The target is a carrier domain-containing protein from Actinomycetes.

Target sequence: MHTWDQRFESLLRAVLHDLPDDQQLTADLDTRAAGLTSLAAVDLLLNIEAAYGISIPEDLLKFESFRTPGALWSLVSLVVDRAADTDIANR

Starting binder sequence: SIEEIVEEFFEYLKSDENGSAFSIIYKKVEENEKLYSELEKKLVKAMEEFVKEHPDDPEEEFEEEFIKMLYKVLRSFLKEVKKLQ

Folding the sequences together gives this model.
Amino acid sequence: MHTWDQRFESLLRAVLHDLPDDQQLTADLDTRAAGLTSLAAVDLLLNIEAAYGISIPEDLLKFESFRTPGALWSLVSLVVDRAADTDIANR
Amino acid sequence: SIEEIVEEFFEYLKSDENGSAFSIIYKKVEENEKLYSELEKKLVKAMEEFVKEHPDDPEEEFEEEFIKMLYKVLRSFLKEVKKLQ
């Protein structure tokens, strides 16, 4: 339902161990309540960087960025958009 | 202690529920004791510096800075391991 793609969905579900498989991953979901730990957050960041071909500046990493899927996707989208060179790709 | 935190991290890496990044890291250090020692030393040094810089941080700020510190160390380690291939 949300604007993120299946790749993001799969990566995030992999670290939300307390989220039932049949429960919707909503933009406002409390990730800590769904089982996200500090170590799993680091693993998730590394996997996102590999999947999207980006490098997330550490000054953009805030605790609030991990609180919900929507906040995390906003951060990822921002970094992806900054990495894109629109002059060549026309996108 | 810092040594206990680092030992807990290596135990966490063994989990079969980790994502591909942590699984790659574990596989590399499992295969190569030199890489294990290098990562262990980097983590200990980074955590020692972290504690000196953040001696009494509130819990949320401590966690945020801990995540940043660990992310930076592991990203650098992954880049170095990939260059050796």
């Amino acid at each position: 339902m949300h604007t993120w793609d299946q790749r993001f969905e799969s990566l995030l579900r992999a670290v939300l161990h307390d989220l039932p498989d049949d429960q919707q991953l909503t933009a406002d979901l409390d990730t800590r309540a769904a089982g996200l730990t500090s170590l799993a957050a680091v693993d998730l960041l590394l996997n996102i960087e590999a999947a999207y071909g980006i490098s997330i500046p550490e000054d953009l990493l805030k605790f609030e960025s991990f609180r919900t899927p929507g906040a995390l996707w906003s951060l990822v989208s921002l970094v992806v958009d900054r990495a894109a060179d629109t002059d060549i790709a026309n996108r | 202690s810092i040594e206990e935190i680092v030992e807990e991290f290596f135990e966490y890496l063994k989990s079969d529920e980790n994502g591909s990044a942590f699984s790659i890291i574990y596989k590399k250090v499992e295969e190569n004791e030199k890489l294990y020692s290098e990562l262990e030393k980097k983590l200990v040094k980074a955590m020692e510096e972290f504690v000196k810089e953040h001696p009494d941080d509130p819990e949320e700020e401590f966690e945020e800075e801990f995540i940043k510190m660990l992310y930076k160390v592991l990203r650098s380690f992954l880049k170095e391991v990939k260059k050796l291939q």

All structures and outcomes described here are computed predictions rather than measurements, and real binding may differ.

## Mutant 1: positions 19 and 75

With glycine 19 to lysine and arginine 75 to methionine, the binder is predicted to bind far less tightly than the starting design, the current lead. No reliable pose emerges. In the lead, the Gly19 backbone hydrogen-bonds to target Asp43, while Arg75 in helix 4 forms a salt bridge with target Glu49 and hydrogen bonds to Ser55 and the Ile56 backbone. Methionine cannot reproduce this network, though either mutation could be responsible.

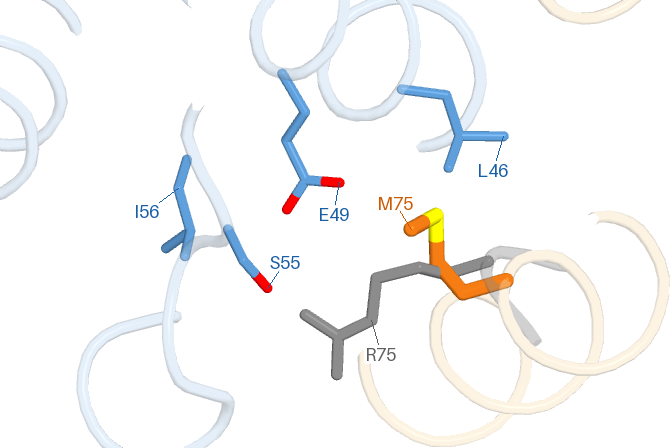
Arginine 75 to methionine near target Glu49, Ser55 and Ile56, with the old side chain gray, the new one orange and target residues blue. Dashes in these pictures mark polar contacts in a single prediction; the description keeps to bonds found in a majority of the models.

## Mutant 2: positions 71 and 82

For tyrosine 71 to histidine with lysine 82 to glutamate, predicted affinity is similar to the current lead's. Histidine keeps tyrosine's packing against target Leu45, Leu46 and Leu61 and its hydrogen bond to Glu49, while trading a bond to the Ile56 backbone for one to Glu58. Either polar ring apparently suits this partly greasy, partly acidic site. Position 82 makes no lasting contact, and the lead stays.

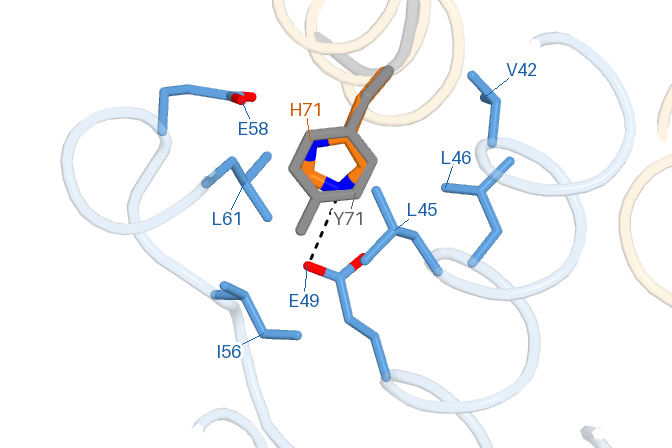
Tyrosine 71 to histidine among target Leu45, Glu49, Glu58 and Leu61.

## Mutant 3: positions 12, 20 and 71

Tyrosine 12 to phenylalanine, serine 20 to alanine and tyrosine 71 to proline bring a large predicted loss of engagement. The complex cannot be modelled with confidence. Phenylalanine could preserve packing on target Leu39, but alanine cannot keep serine's hydrogen bond to target Asn47. Proline removes a well-connected ring and probably distorts helix 4.

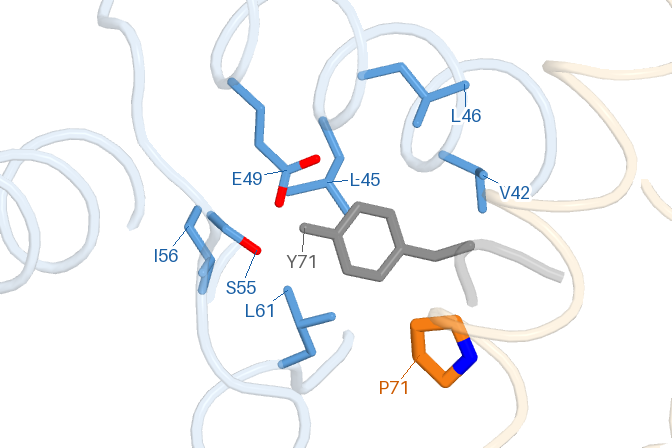
Tyrosine 71 to proline near target Leu45, Leu46, Glu49 and Leu61.

## Mutant 4: positions 64, 67 and 71

The mutant combining glutamate 64 to lysine, isoleucine 67 to tyrosine and tyrosine 71 to lysine is expected to associate far less readily than the current lead. Its placement is uncertain. Lys64 may repel target Lys62, tyrosine may crowd the spot where Ile67 meets target Ser38 and Val42, and Lys71 offers no ring for packing.

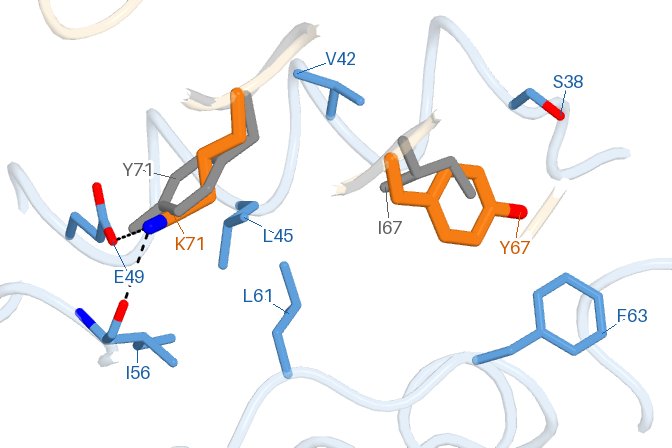
Tyrosine 71 to lysine and isoleucine 67 to tyrosine near target Ser38, Val42 and Glu49.

## Mutant 5: positions 9 and 64

With phenylalanine 9 to glutamine and glutamate 64 to phenylalanine, the binder is predicted to bind less tightly. Position 9 in helix 1 loses its hold on target Leu39. Phe64 reaches target Leu61 and Phe66 but gives up glutamate's hydrogen bond to the target Phe63 backbone, and binder Lys68 loses its bond to the Leu61 backbone. The added hydrophobic contact evidently does not compensate.

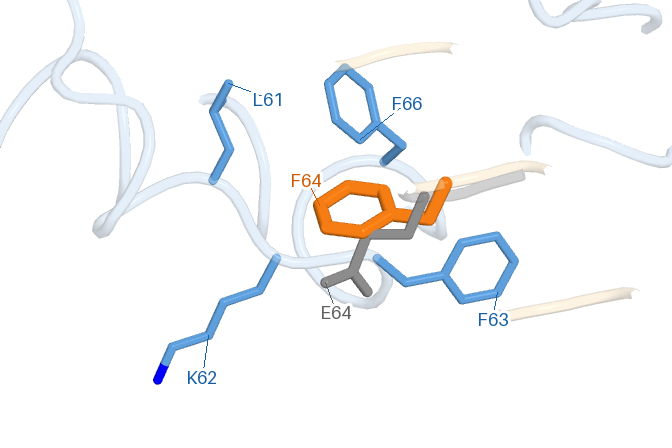
Glutamate 64 to phenylalanine beside target Leu61, Lys62, Phe63 and Phe66.

## Mutant 6: positions 21 and 71

For alanine 21 to leucine with tyrosine 71 to glutamate, computed affinity is far lower. No dependable binding mode appears. Glutamate would bring negative charge close to target Glu49 and Glu58, and leucine may fit poorly where Ala21, in helix 2, meets target Leu46 and Asn47.

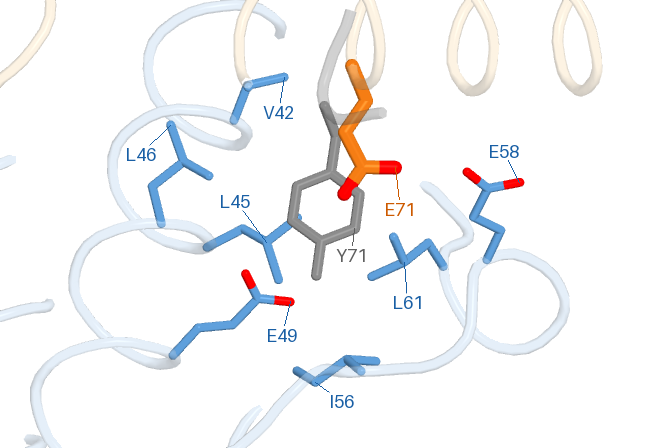
Tyrosine 71 to glutamate near target Leu46, Glu49 and Glu58.

## Mutant 7: positions 9, 21 and 71

Phenylalanine 9 to isoleucine, alanine 21 to glutamine and tyrosine 71 to histidine improve predicted engagement, and this mutant becomes the current lead. Gln21 keeps the backbone hydrogen bond to target Asn47 and extends its packing from Leu46 to Asn47 and Ala50. Ile9 only grazes target Leu39, while His71 again bonds to target Glu49 and Glu58. Since histidine brought no gain in mutant 2, glutamine is a plausible contributor, although it is not tested alone.

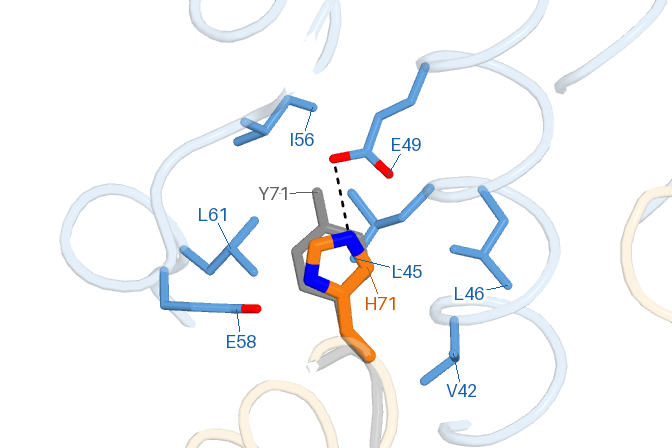
Tyrosine 71 to histidine beside target Leu45, Leu46, Glu49 and Glu58.

## Mutant 8: positions 60 and 66

The mutant with glutamate 60 to glycine and phenylalanine 66 to leucine is expected to associate about as readily as the current lead, which is retained. Position 60 stops touching target Phe63, and position 66 leaves target Ser38 and Leu39. These contacts seem dispensable, or are offset as Ile9 settles onto Leu39.

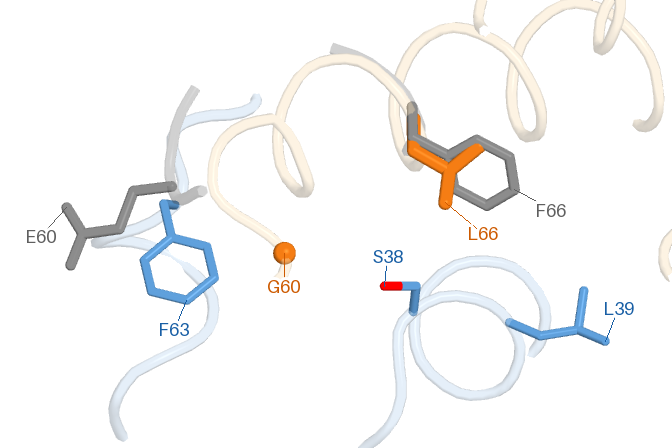
Phenylalanine 66 to leucine and glutamate 60 to glycine near target Ser38, Leu39 and Phe63.

## Mutant 9: positions 64, 68 and 71

With glutamate 64 to arginine, lysine 68 to phenylalanine and histidine 71 to serine, the binder is predicted to bind far less tightly. Serine merely brushes target Val42, abandoning histidine's packing and its bonds to both target glutamates. Arg64 loses the hydrogen bond to the target Phe63 backbone. Phe68 rests on target Leu61 and Lys62 without charge repulsion, which appears insufficient to make up the difference.

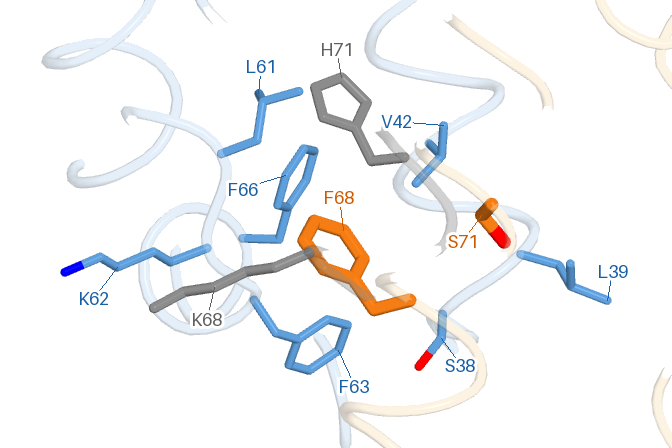
Histidine 71 to serine and lysine 68 to phenylalanine near target Val42, Leu61 and Lys62, with the old binder superposed on the new pose.

## Mutant 10: positions 64 and 67

For glutamate 64 to valine with isoleucine 67 to histidine, modelled affinity is lower. Valine touches target Lys62 and Phe63 but lacks the hydrogen bond to the Phe63 backbone. His67 gains a bond to target Ser38 yet loses contact with target Phe66, and binder Glu63 and Phe66 no longer pack on Ser38. A polar ring may suit this spot less well than isoleucine.

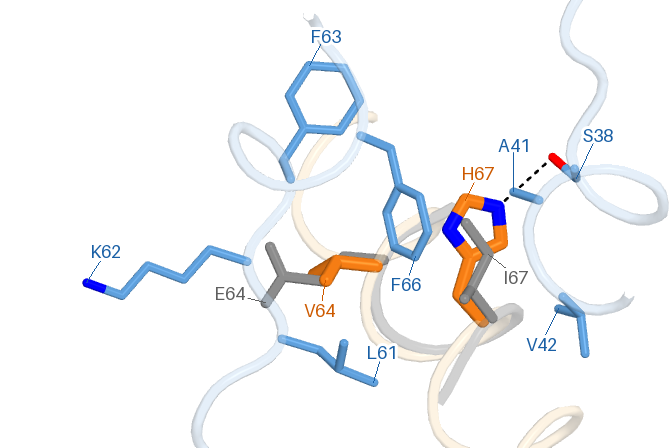
Isoleucine 67 to histidine and glutamate 64 to valine near target Ser38, Val42 and Phe63.

## Mutant 11: positions 20, 21 and 60

Serine 20 to leucine, glutamine 21 to leucine and glutamate 60 to glutamine cause a large predicted loss of engagement. The binder finds no convincing position. Position 60 has already tolerated glycine, so suspicion falls on the leucines, which would put greasy side chains beside polar target Asp43 and Asn47.

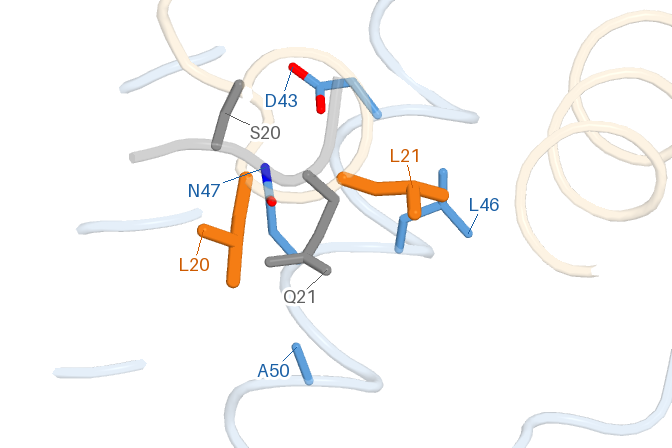
Glutamine 21 to leucine and serine 20 to leucine near target Asp43 and Asn47, with the mutant superposed on the lead's pose.

## Mutant 12: positions 63 and 74

The mutant with glutamate 63 to isoleucine and leucine 74 to methionine is expected to associate more readily, and becomes the current lead. Ile63 gives up a salt bridge to target Arg32 and a hydrogen bond to Ser38, keeping only the packing on target Phe63, which a hydrophobic side chain may suit better. Met74, like leucine, scarcely reaches target Leu46. The gain could also be indirect, as Glu8 and Ile9 now pack on target Leu39 and Tyr12 bonds to target Asp43.

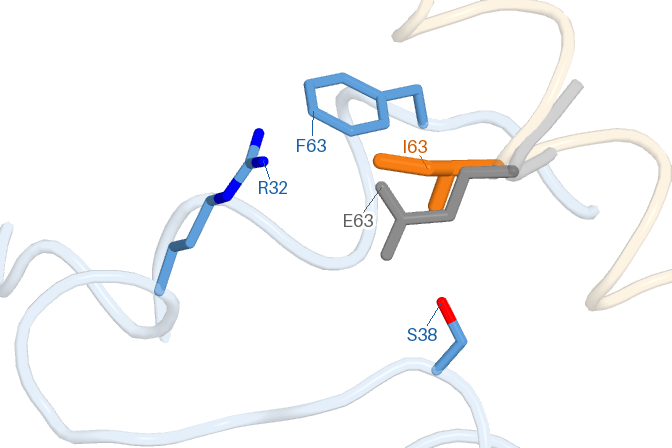
Glutamate 63 to isoleucine near target Arg32, Ser38 and Phe63.

## Mutant 13: positions 22 and 60

With phenylalanine 22 to glutamate and glutamate 60 to aspartate, the binder is predicted to bind far less tightly. Phe22 covers target Val42, Asp43 and Leu46, whereas glutamate touches only Ala50. Asp60 still meets target Phe63, so the likelier cause is an acid placed against a hydrophobic patch bordered by another acid.

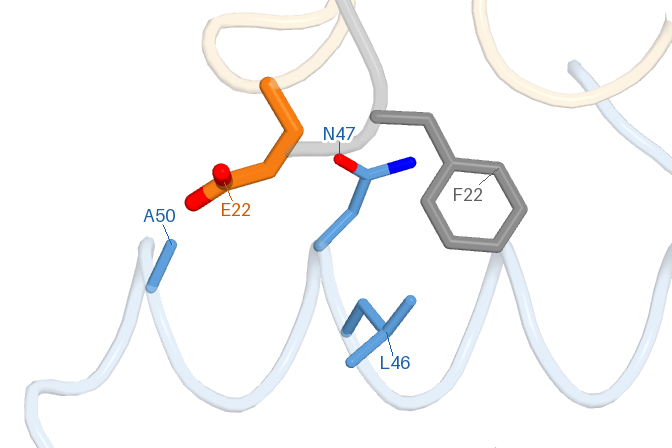
Phenylalanine 22 to glutamate near target Leu46, Asn47 and Ala50, with the old binder superposed on the new pose.

## Mutant 14: positions 8, 21 and 60

For glutamate 8 to aspartate, glutamine 21 to tyrosine and glutamate 60 to valine, predicted affinity is far lower. The resulting pose is unreliable. Tyrosine may be too bulky for glutamine's place against target Leu46, Asn47 and Ala50, though the changes facing target Leu39 and Phe63 may also contribute.

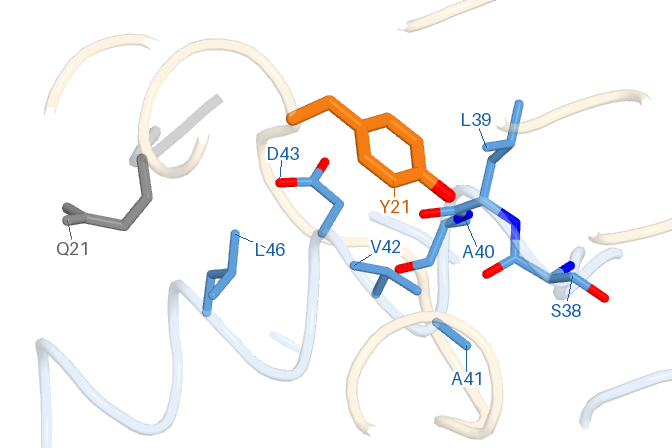
Glutamine 21 to tyrosine with target Val42, Asp43 and Leu46, the mutant superposed on the lead's pose.

## Mutant 15: positions 16 and 63

Aspartate 16 to glutamate and isoleucine 63 to leucine reduce predicted engagement. Residue 16 remains near the like charge of target Asp43, and residue 63 still packs on target Phe63, so their own contacts do not explain the result. The helix 1 contacts gained in mutant 12 disappear, however, suggesting sensitivity to small changes of shape.

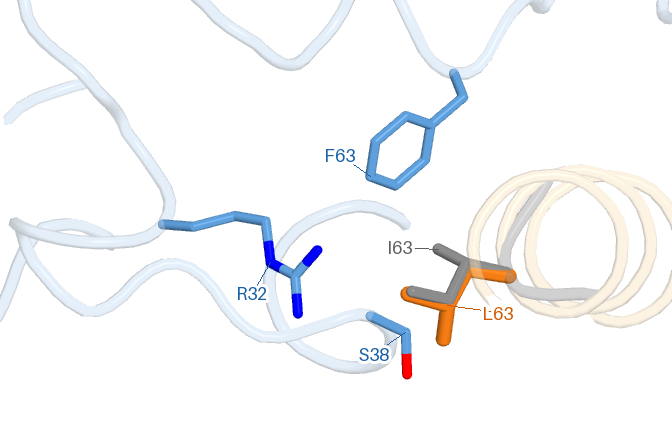
Isoleucine 63 to leucine near target Arg32, Ser38 and Phe63.

## Mutant 16: positions 9, 12 and 16

The mutant with isoleucine 9 to threonine, tyrosine 12 to alanine and aspartate 16 to alanine is expected to associate about as readily as the current lead, which stays. Thr9 and Ala12 both still touch target Leu39. Tyrosine's hydrogen bond to target Asp43 is lost, but so is the repulsion from Asp16, and Ser20 and the Phe22 backbone now bond to Asp43. These effects may cancel.

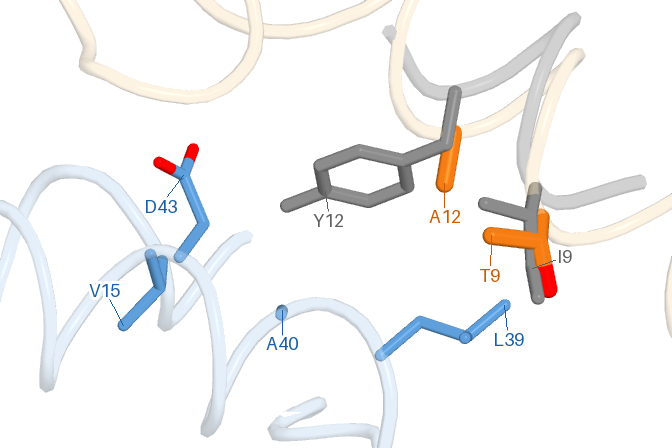
Tyrosine 12 to alanine and isoleucine 9 to threonine near target Leu39, Ala40 and Asp43.

## Mutant 17: positions 20, 22 and 68

With serine 20 to tyrosine, phenylalanine 22 to arginine and lysine 68 to threonine, the binder is predicted to bind less tightly. Arg22 forms a salt bridge with target Asp43 but leaves Val42 and Leu46, suggesting that hydrophobic cover matters more here than charge pairing. Tyr20 makes only glancing contact, and position 68 shifts from target Leu61 to Glu58.

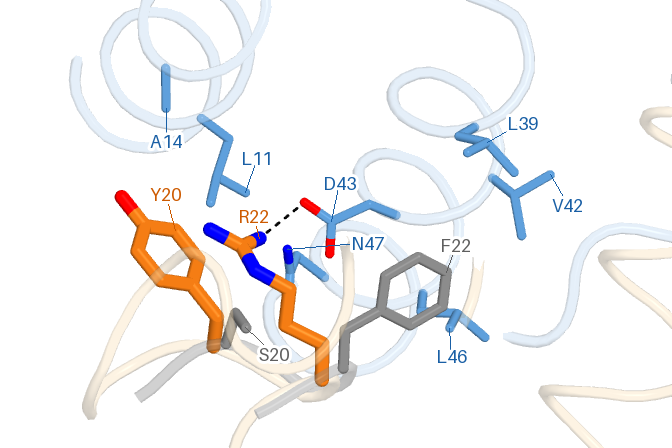
Phenylalanine 22 to arginine and serine 20 to tyrosine near target Val42, Asp43, Leu46 and Asn47.

## Mutant 18: positions 12, 16 and 60

For tyrosine 12 to tryptophan, aspartate 16 to histidine and glutamate 60 to glutamine, computed affinity is lower. Trp12 keeps target Leu39 and Ala40 but loses Asp43, to which His16 now bonds. Gln60 retains target Phe63 while shedding a like-charge pairing with target Glu64. These exchanges do not clearly explain the decline, although binder Glu64 and Ile67 also lose some packing.

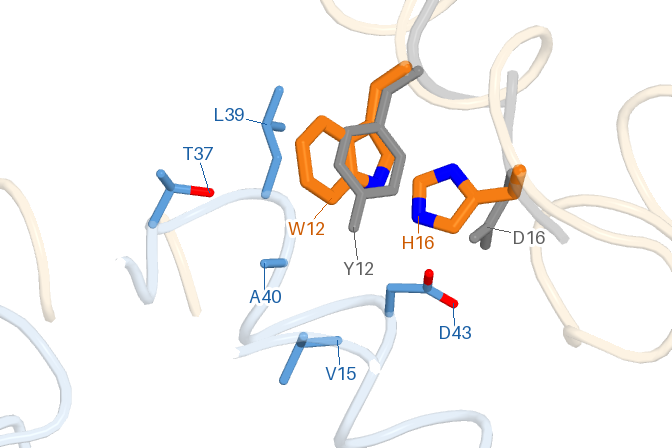
Tyrosine 12 to tryptophan and aspartate 16 to histidine near target Leu39, Ala40 and Asp43.

## What the predictions favor

Mutant 12 is the best design overall, predicted to bind far better than the start and in a confidently modelled pose. It carries Ile9, Gln21, Ile63, Met74 and His71.

Final binder sequence: SIEEIVEEIFEYLKSDENGSQFSIIYKKVEENEKLYSELEKKLVKAMEEFVKEHPDDPEEEFIEEFIKMLHKVMRSFLKEVKKLQ

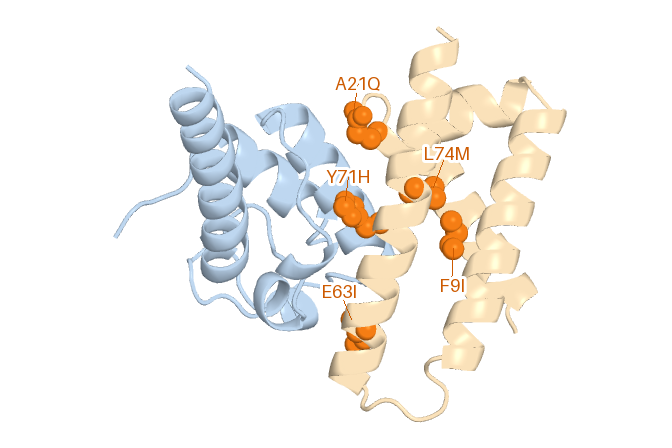
The final complex, with the target pale blue, the binder pale orange and side chains that differ from the start as orange spheres.

The predictions favor hydrophobic cover of target Val42 and Leu46, supplied by binder Phe22 and Leu70, with isoleucines at 63 and 67 meeting target Phe63 and Phe66. Position 71 suits a hydrogen-bonding ring, histidine or tyrosine, against target Leu45, Glu49 and Leu61. At the polar edges, the favored binder residues are Arg75 beside target Glu49 and Glu58, Gln21 beside target Asn47, and Glu64 bonding to the target Phe63 backbone. Binder positions 9, 12, 16, 60 and 66 accept some smaller side chains.

The predictions disfavor charge at position 22, leucine or tyrosine at 21, polar rings at 67, loss of the ring at 71, and the replacements tried for Glu64 and Arg75. Because every mutant combines several mutations, these preferences remain inferences.